# Recognition of a Zinc Ribbon Protein by a Helical Minibinder

A surface that sets aromatic rings beside lysines poses a double problem: a partner must cover the nonpolar groups without stranding the charges away from water. One site on the ChsH2 rubredoxin-like zinc ribbon domain-containing protein from Pseudomonadota presented this mixture, on loops next to a group of strands.

Target sequence: MEKLFVQKCSNCNKFTFPKKYFCSECGNTEFEAISINEGKVEEISVIRHMLGQKDWKPRKIANIKTALGIYITAGIEDAAQVGDALYIYSDNGAPIGKLIEEK

Starting binder, 67 residues in three helices: QNEEFEEALRLAEEFLKRVKGQRAAREDVQEMLEDLKRAYGKLSDEELKEFIKVFYEQIKIYKWLLQ

Predicted starting complex, target first:
Amino acid sequence: MEKLFVQKCSNCNKFTFPKKYFCSECGNTEFEAISINEGKVEEISVIRHMLGQKDWKPRKIANIKTALGIYITAGIEDAAQVGDALYIYSDNGAPIGKLIEEK
Amino acid sequence: QNEEFEEALRLAEEFLKRVKGQRAAREDVQEMLEDLKRAYGKLSDEELKEFIKVFYEQIKIYKWLLQ
Repeated sequence: MEKLFVQKCSNCNKFTFPKKYFCSECGNTEFEAISINEGKVEEISVIRHMLGQKDWKPRKIANIKTALGIYITAGIEDAAQVGDALYIYSDNGAPIGKLIEEK
Repeated sequence: QNEEFEEALRLAEEFLKRVKGQRAAREDVQEMLEDLKRAYGKLSDEELKEFIKVFYEQIKIYKWLLQ
């Protein structure tokens, strides 16, 4: 599983994901990549599937509040519910969340 | 004006409609749309080419999530 990186503007410190050409706040073009690996499900949407699609693709997307306090859109497993803590990783650049085992 | 700009705009607008109700994703896509329009009016042709390239990388993520 690859790490997911969010981008922090080097000038104004705004976080963004995915990477942009320029910062929408200040126009700066330089960013610092910051890894994240945890978040919490805020809202869920169900994606319609066409017959014959690969079953490994997430059937739900969610608005995830990350440990940095910014929100991202990620694919989540069917068992995940609002309020669940997720381990977050990148799959070919796309954010994916999986349920974290409780301690 | 080129076809890549208009296709990028169409994809961003389509994604915005499909994720209606997800605040962070909607705000991000709105920012991408505004950035695209601002870039079109301000950047040189060479800079706009690079902007659109990065913009398409952003769109690929949302396209994957919506399929």

Each round applied a few replacements to the current lead, initially the starting binder, and compared the variant with it. All structures and binding effects were computed rather than measured. Replacements always refer to the binder, and target residues are identified as such.

## The second helix and the aromatic loop

In round 1, D35K+Q58R+L66K was predicted to hurt binding greatly. Binder D35 had formed a salt bridge with target K20 and a hydrogen bond with target S24, Q58 had rested against target P18, K19 and K20, and L66 had grazed target I47. The variant could not be placed reliably, but repulsion between the new positive charges and the target's lysines was a likely cause.

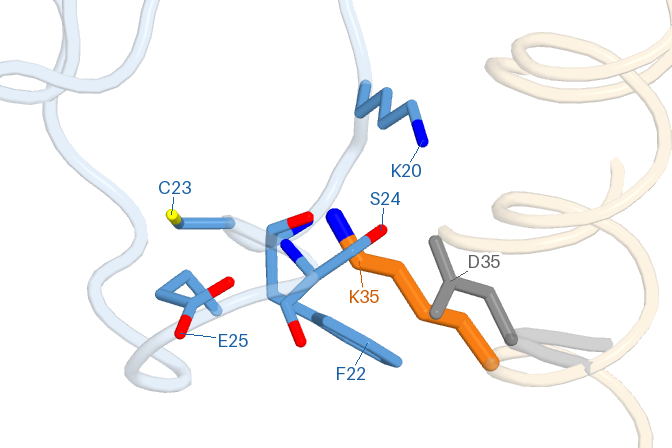
D35K laid onto the lead's pose near target K20, F22 and S24, with the old side chain gray, the new one orange and target residues blue. Throughout, dashed lines are the polar contacts of just the one model drawn; a bond that most other predictions lack is treated as absent in the text.

Carrying D28W+D35Y in round 2, the binder was severely impaired in predicted binding. D28 had made no lasting contact, whereas tyrosine at position 35 removed the carboxylate paired with target K20. No dependable binding mode emerged, so lost attraction and added bulk both remained possible explanations.

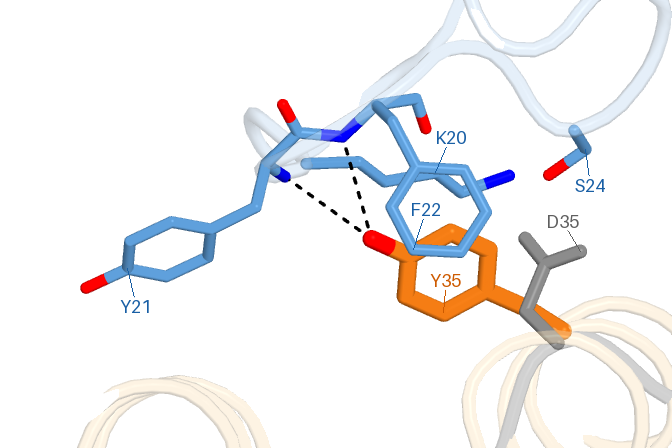
D35Y beside target K20, Y21, F22 and S24.

Round 3, F51M+V54F+Q58W, was a computed regression from the current lead. M51 retained the packing against target Y21 and F22, and F54 reached target K19 as well as K20 and Y21. W58 kept target P18 but gave up K19 and K20. The larger rings may have fitted this loop less closely than the side chains they displaced.

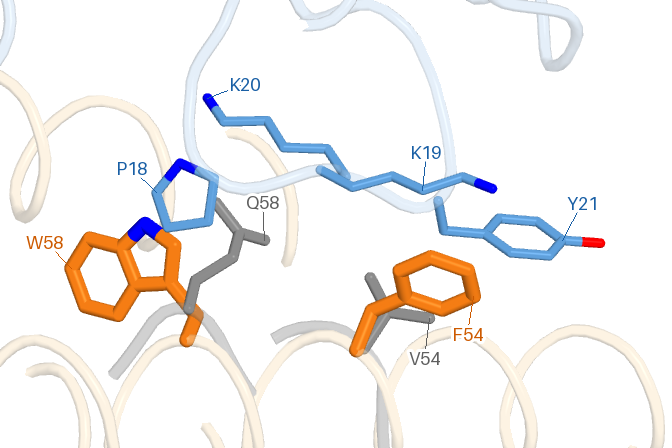
V54F and Q58W along target P18, K19, K20 and Y21.

## The flanks of the aromatic loop and the neighboring strands

After G21I+I61V+L66A in round 4, the modelled interface was plausibly less stable. Binder I61 had lain between target F17 and P18 on one loop and G93 and A94 on another, while G21 and L66 had made little or no contact. Valine may have been too short to span those loops, although the variant's placement was too uncertain to show it.

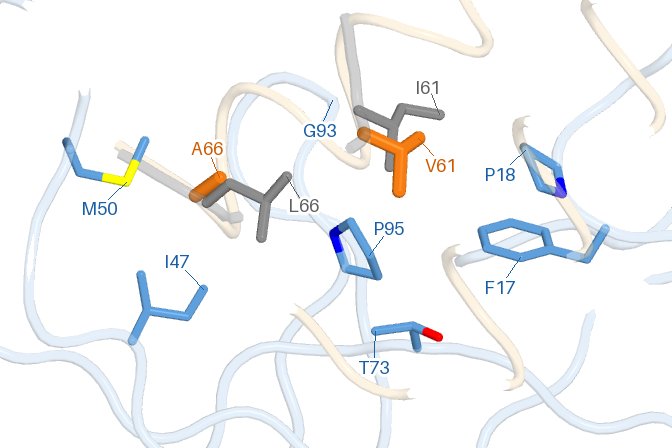
I61V and L66A with target F17, P18, I47, M50 and G93.

Following D35W+R38M in round 5, the target was expected to be bound less well. W35 still lay against target F22 and S24, but without aspartate's salt bridge or hydrogen bond. R38 had touched target F22 and hydrogen-bonded to the S24 backbone, and methionine did neither. Binder E31 also lost its pairing with target K20, and a new one from binder D28 apparently did not compensate.

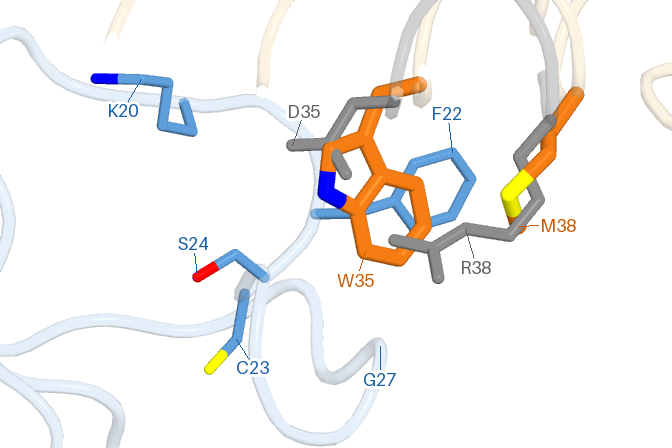
D35W and R38M near target K20, F22, S24 and G27.

Introducing Q22M+Q58S in round 6 gave no appreciable shift in predicted binding. Methionine exchanged the hydrogen bond from Q22 to target S45 for broader packing over target S45, I61, A62 and N63. S58 stayed against target P18 and hydrogen-bonded to the K19 backbone. Elsewhere, the binder's first loop gained backbone hydrogen bonds while D35 lost its polar contacts. Gains and losses may have cancelled, and the starting binder remained the lead.

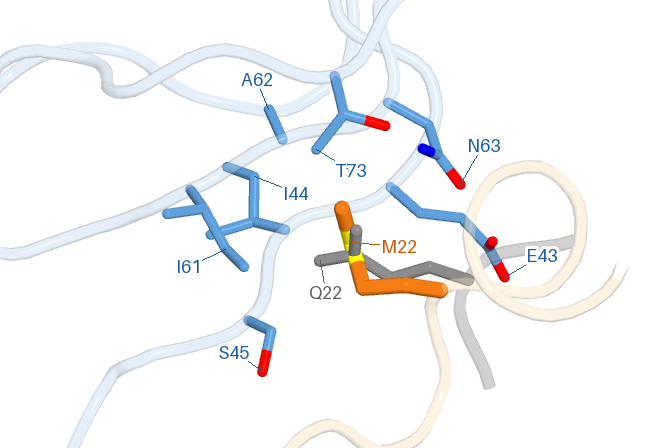
Q22M against target S45, I61, A62 and N63.

## The inner face of the third helix

Binding was evaluated in round 7 for E31D+A39L+V54R, which weakened it sharply in the prediction. E31 had paired with target K14 and K20, A39 had met target F22, and V54 had sat against target K20 and Y21. No trustworthy complex resulted. A shorter acid, a bulkier neighbor for the ring and an arginine beside a lysine could each have contributed.

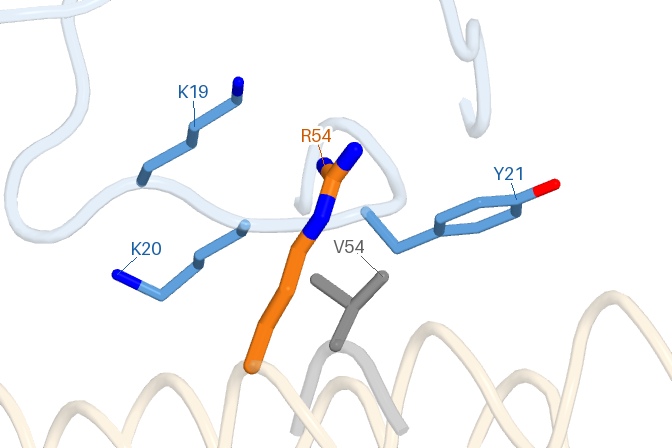
V54R beside target K19, K20 and Y21.

With V54G+Y62T in round 8, the binder was computed to bind far less well than the current lead. Glycine removed the side chain that had touched target K20 and Y21, and threonine removed the ring that had covered target P18. The geometry was unresolved, but lost packing and a more flexible helix were reasonable suspects.

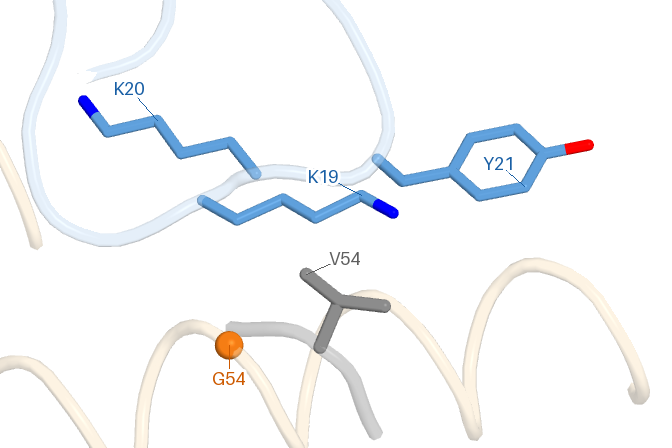
V54G facing target K19, K20 and Y21.

Round 9, L43S+Q58I, marked a large predicted regression. Serine took away the leucine that had leaned on target Y21, while isoleucine put a branched, nonpolar group where glutamine had followed target P18, K19 and K20. Polarity may have been mismatched at either place, though no reliable structure was available to check.

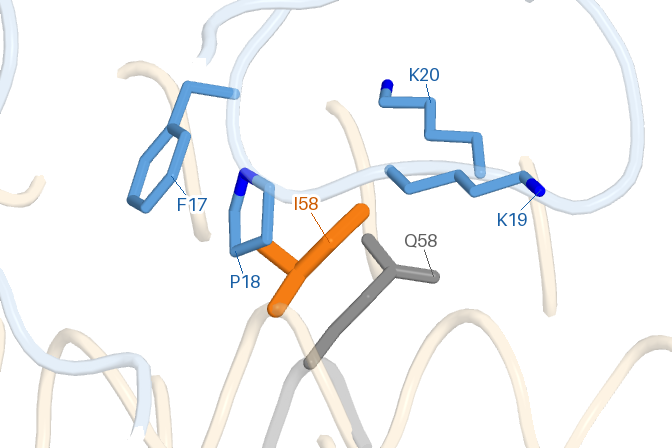
Q58I laid onto the lead's pose beside target F17, P18, K19 and K20.

## The rim of the interface

The modelled interface after D28N+W64K in round 10 was plausibly more stable. W64 had rested on target A94 and I96, and lysine lay along N92 and A94 instead. N28 lightly brushed target T16, F17, P18 and K20, where aspartate had made no steady contact. Binder A25 gained a backbone hydrogen bond with target T73, and binder L65 reached target P95. A flexible, polar side chain may have suited this rim better than an indole, but neither replacement was tested alone. Both were carried forward.

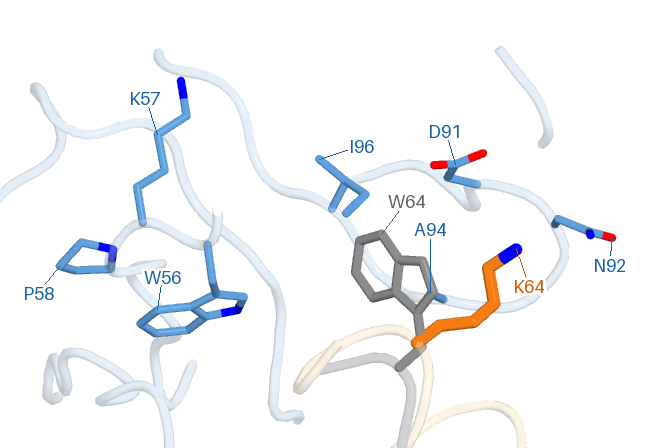
W64K near target N92, A94 and I96.

Following G21S+E47I+Y62D in round 11, the target was predicted to be bound far more weakly than by the new lead. G21 had only skimmed target E43 and S45, as E47 had target Y21, but Y62 had packed against target P18. The variant found no convincing placement. A carboxylate was probably a poor substitute for a ring against proline.

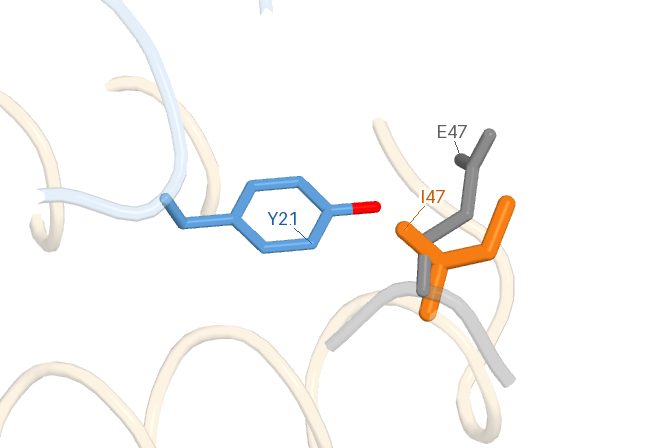
E47I laid onto the lead's pose next to target Y21.

Introducing Q22H+E47W+V54W in round 12 brought a steep decline in computed binding. In the current lead, Q22 had hydrogen-bonded to target S45 and the N63 backbone, a geometry histidine might not reproduce. Tryptophans at positions 47 and 54 could also have crowded target Y21. Without a credible complex, these possibilities could not be separated.

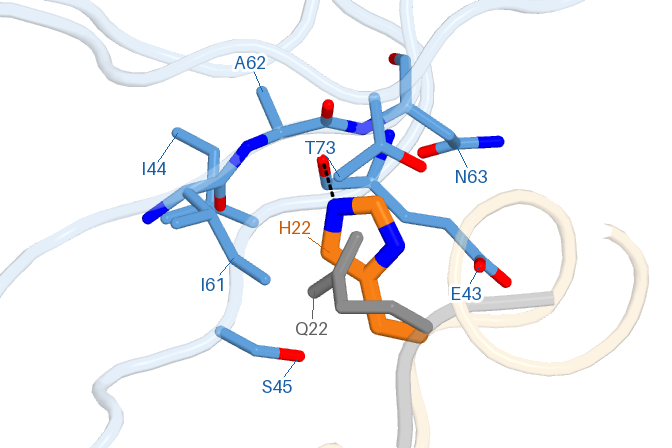
Q22H among target S45, I61, A62 and N63.

In round 13, E50L+Y62N+K64G was predicted to hurt binding badly. E50 had contacted target Y21, Y62 target P18, and K64 target N92 and A94, so the replacements altered contacts along much of the third helix. The new arrangement was uncertain, but the smaller residues presumably covered less surface, and glycine may have loosened the helix end.

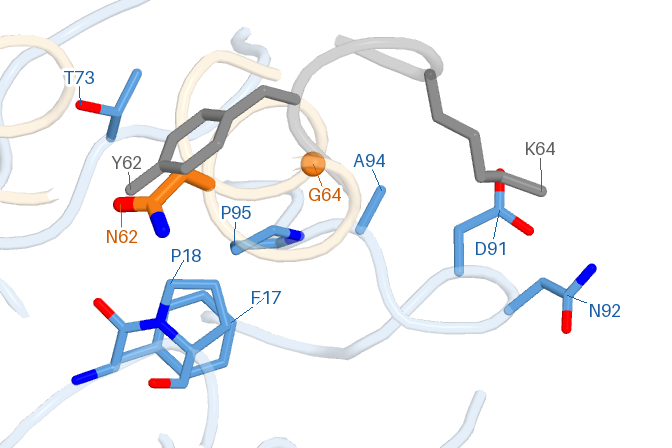
K64G and Y62N laid onto the lead's pose near target P18, T73, N92 and A94.

## The binder's first loop and the helix margins

Carrying E3R+A24S+L33K in round 14, the binder was improved in predicted binding. S24 kept the packing that alanine had made in the current lead against target Y71 and I72, and added hydrogen bonds to target N63 and T73, including the T73 backbone. Positions 3 and 33 had no persistent contact before or after. The first helix also engaged, with binder F15 on target T73 and binder R18 at target R48 and M50, although D35 lost its polar contacts. A small hydroxyl meeting polar groups on the strands was the most direct explanation, but was not isolated. This variant became the current lead.

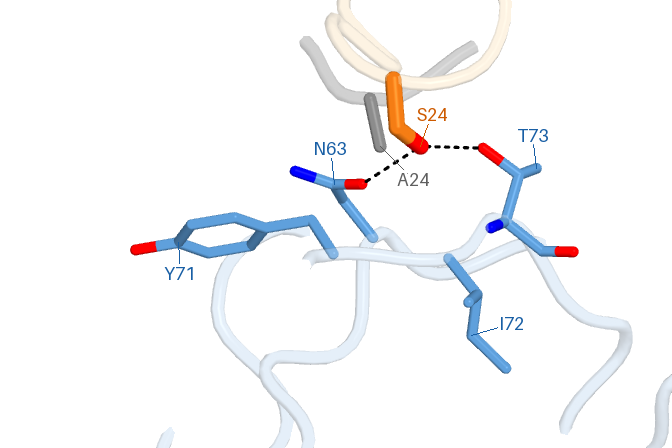
A24S with target N63, Y71, I72 and T73.

Round 15, N28E+E47Q, was a computed improvement on that lead. N28 had by then packed against target P18 and hydrogen-bonded to target K20, yet glutamate made no steady contact. Position 47 merely grazed target Y21 in either form, so local contacts did not explain the gain. Elsewhere, binder D35 recovered its salt bridge with target K20, A39 returned to target F22, and Q22 traded hydrogen bonds at target E43 and S45 for packing against target Y71. Both replacements were retained.

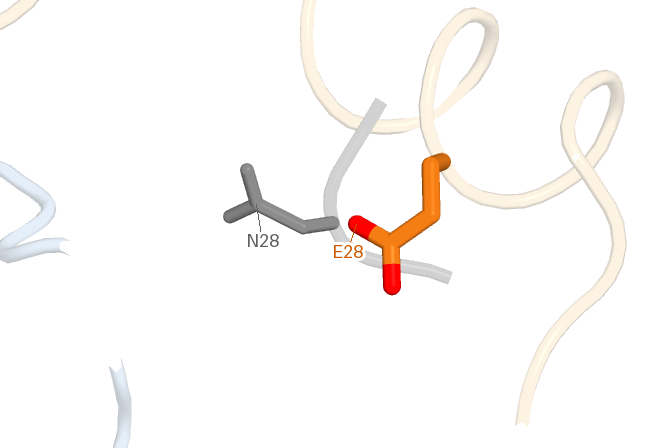
N28E, with the earlier binder laid onto the new pose and no target residue near enough to draw.

After E28N+E34S+Q47E in round 16, the predicted interface was plausibly less stable. This reversed the preceding round and added a serine that, like E34, had no steady target contact. N28 regained its hydrogen bond to target K20, but the D35 salt bridge and the contact of A39 with target F22 disappeared again. The reversal supported the pairing of E28 with Q47, perhaps through its effect on how the second helix sat.

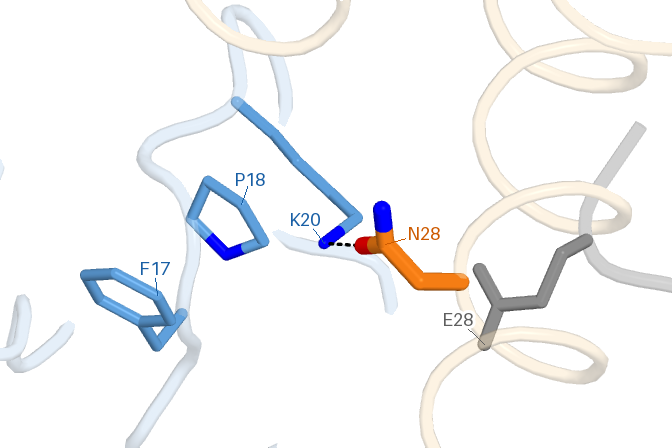
E28N near target F17, P18 and K20.

## The third helix and the strand surface

Following F51A+K64N in round 17, the target was expected to be bound about as well as by the current lead. A51 kept contact with target Y21 but not F22. K64 had hydrogen-bonded to the target N92 backbone and lain against A94, whereas asparagine only brushed that loop. The binder shifted, gaining a salt bridge from R23 to target E43 and a hydrogen bond from S24 to target T73, which may have offset the losses. The lead was unchanged.

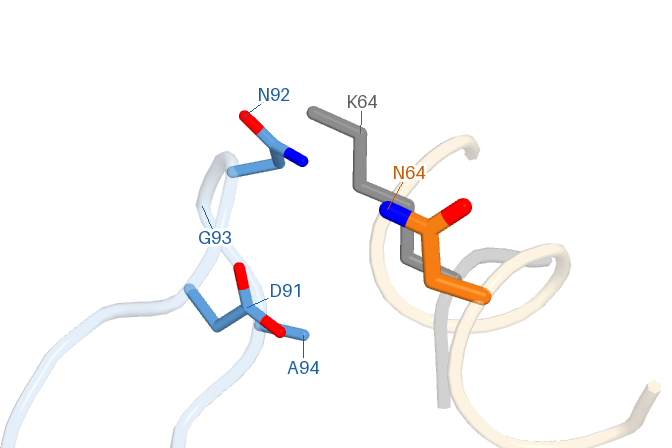
K64N beside target D91, N92, G93 and A94.

Introducing V19L+G21N+Q47V in round 18 produced a large decline in modelled binding. V19 had fitted against target S45 and I61, but leucine scarcely reached the latter. N21 made only glancing contacts, and V47 settled against target Y21. Binder R18 left target I47, and binder R38 left target F22. A longer side chain and the loss of glycine may have reshaped the first loop, though the contacts did not fully account for so large an effect.

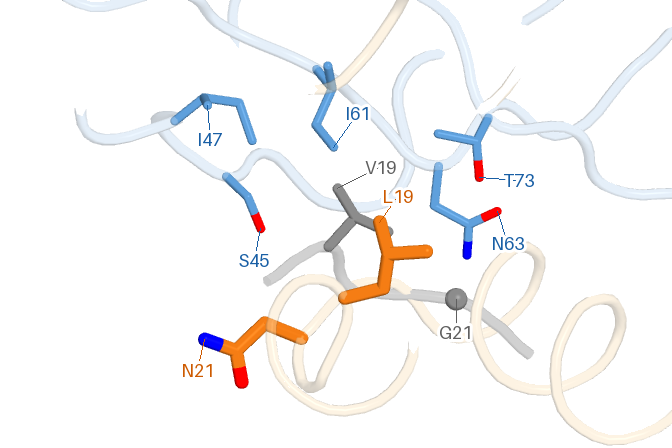
V19L and G21N with target S45, I47, I61 and N63.

Binding was evaluated in round 19 for E31A+Y62W, which was predicted to weaken it greatly. Alanine lost the contact of E31 with target K20, and the salt bridge from binder D35 to that lysine also vanished. Y62 had lightly touched target P18 in this lead, whereas tryptophan lay against target T73. Reduced negative charge near the lysine, an oversized ring, or both could have been responsible.

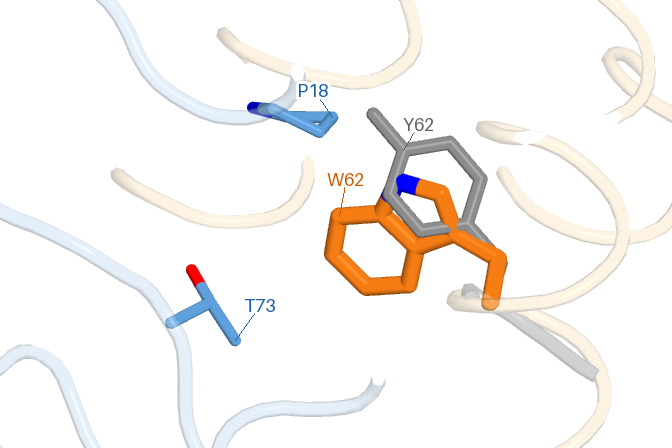
Y62W with target P18 and T73.

## The interface as a whole

The best design was the lead from round 15, which differed from the start by E3R+A24S+D28E+L33K+E47Q+W64K. It was predicted to bind far better than the starting binder, and its interface was modelled with confidence.

Final sequence: QNREFEEALRLAEEFLKRVKGQRSAREEVQEMKEDLKRAYGKLSDEQLKEFIKVFYEQIKIYKKLLQ

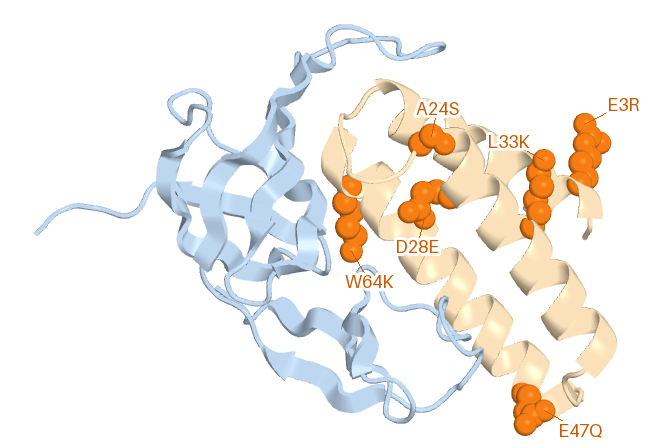
The whole final complex, with the target pale blue, the binder pale orange and side chains that differ from the start as orange spheres.

The predictions favored a largely nonpolar cover for target Y21 and F22, supplied by binder A39, L43, F51 and V54 and bordered by R38 and E50. Beside it they favored acids, E31 and D35, facing target K20, although the D35 salt bridge could lapse without a net penalty. Binder Q58 and I61 covered target P18. Along the strands, the preferred design used binder F15, V19, L65 and L66 for nonpolar packing and carried a small hydroxyl at position 24. At the rim it had a polar residue at 64, with glutamate at 28 and glutamine at 47.

Because replacements always came in groups, the cautions applied to combinations. Every variant that altered D35, V54 or Y62 was predicted to bind less well, as were those that replaced G21 or shortened E31, whereas alanine at 51 and serine at 58 were tolerated alongside their partner replacements. Overall, the predictions favored keeping a compact valine at 54 and tyrosine at 62, and avoiding added positive charge or large rings against the target's lysine-bearing loop.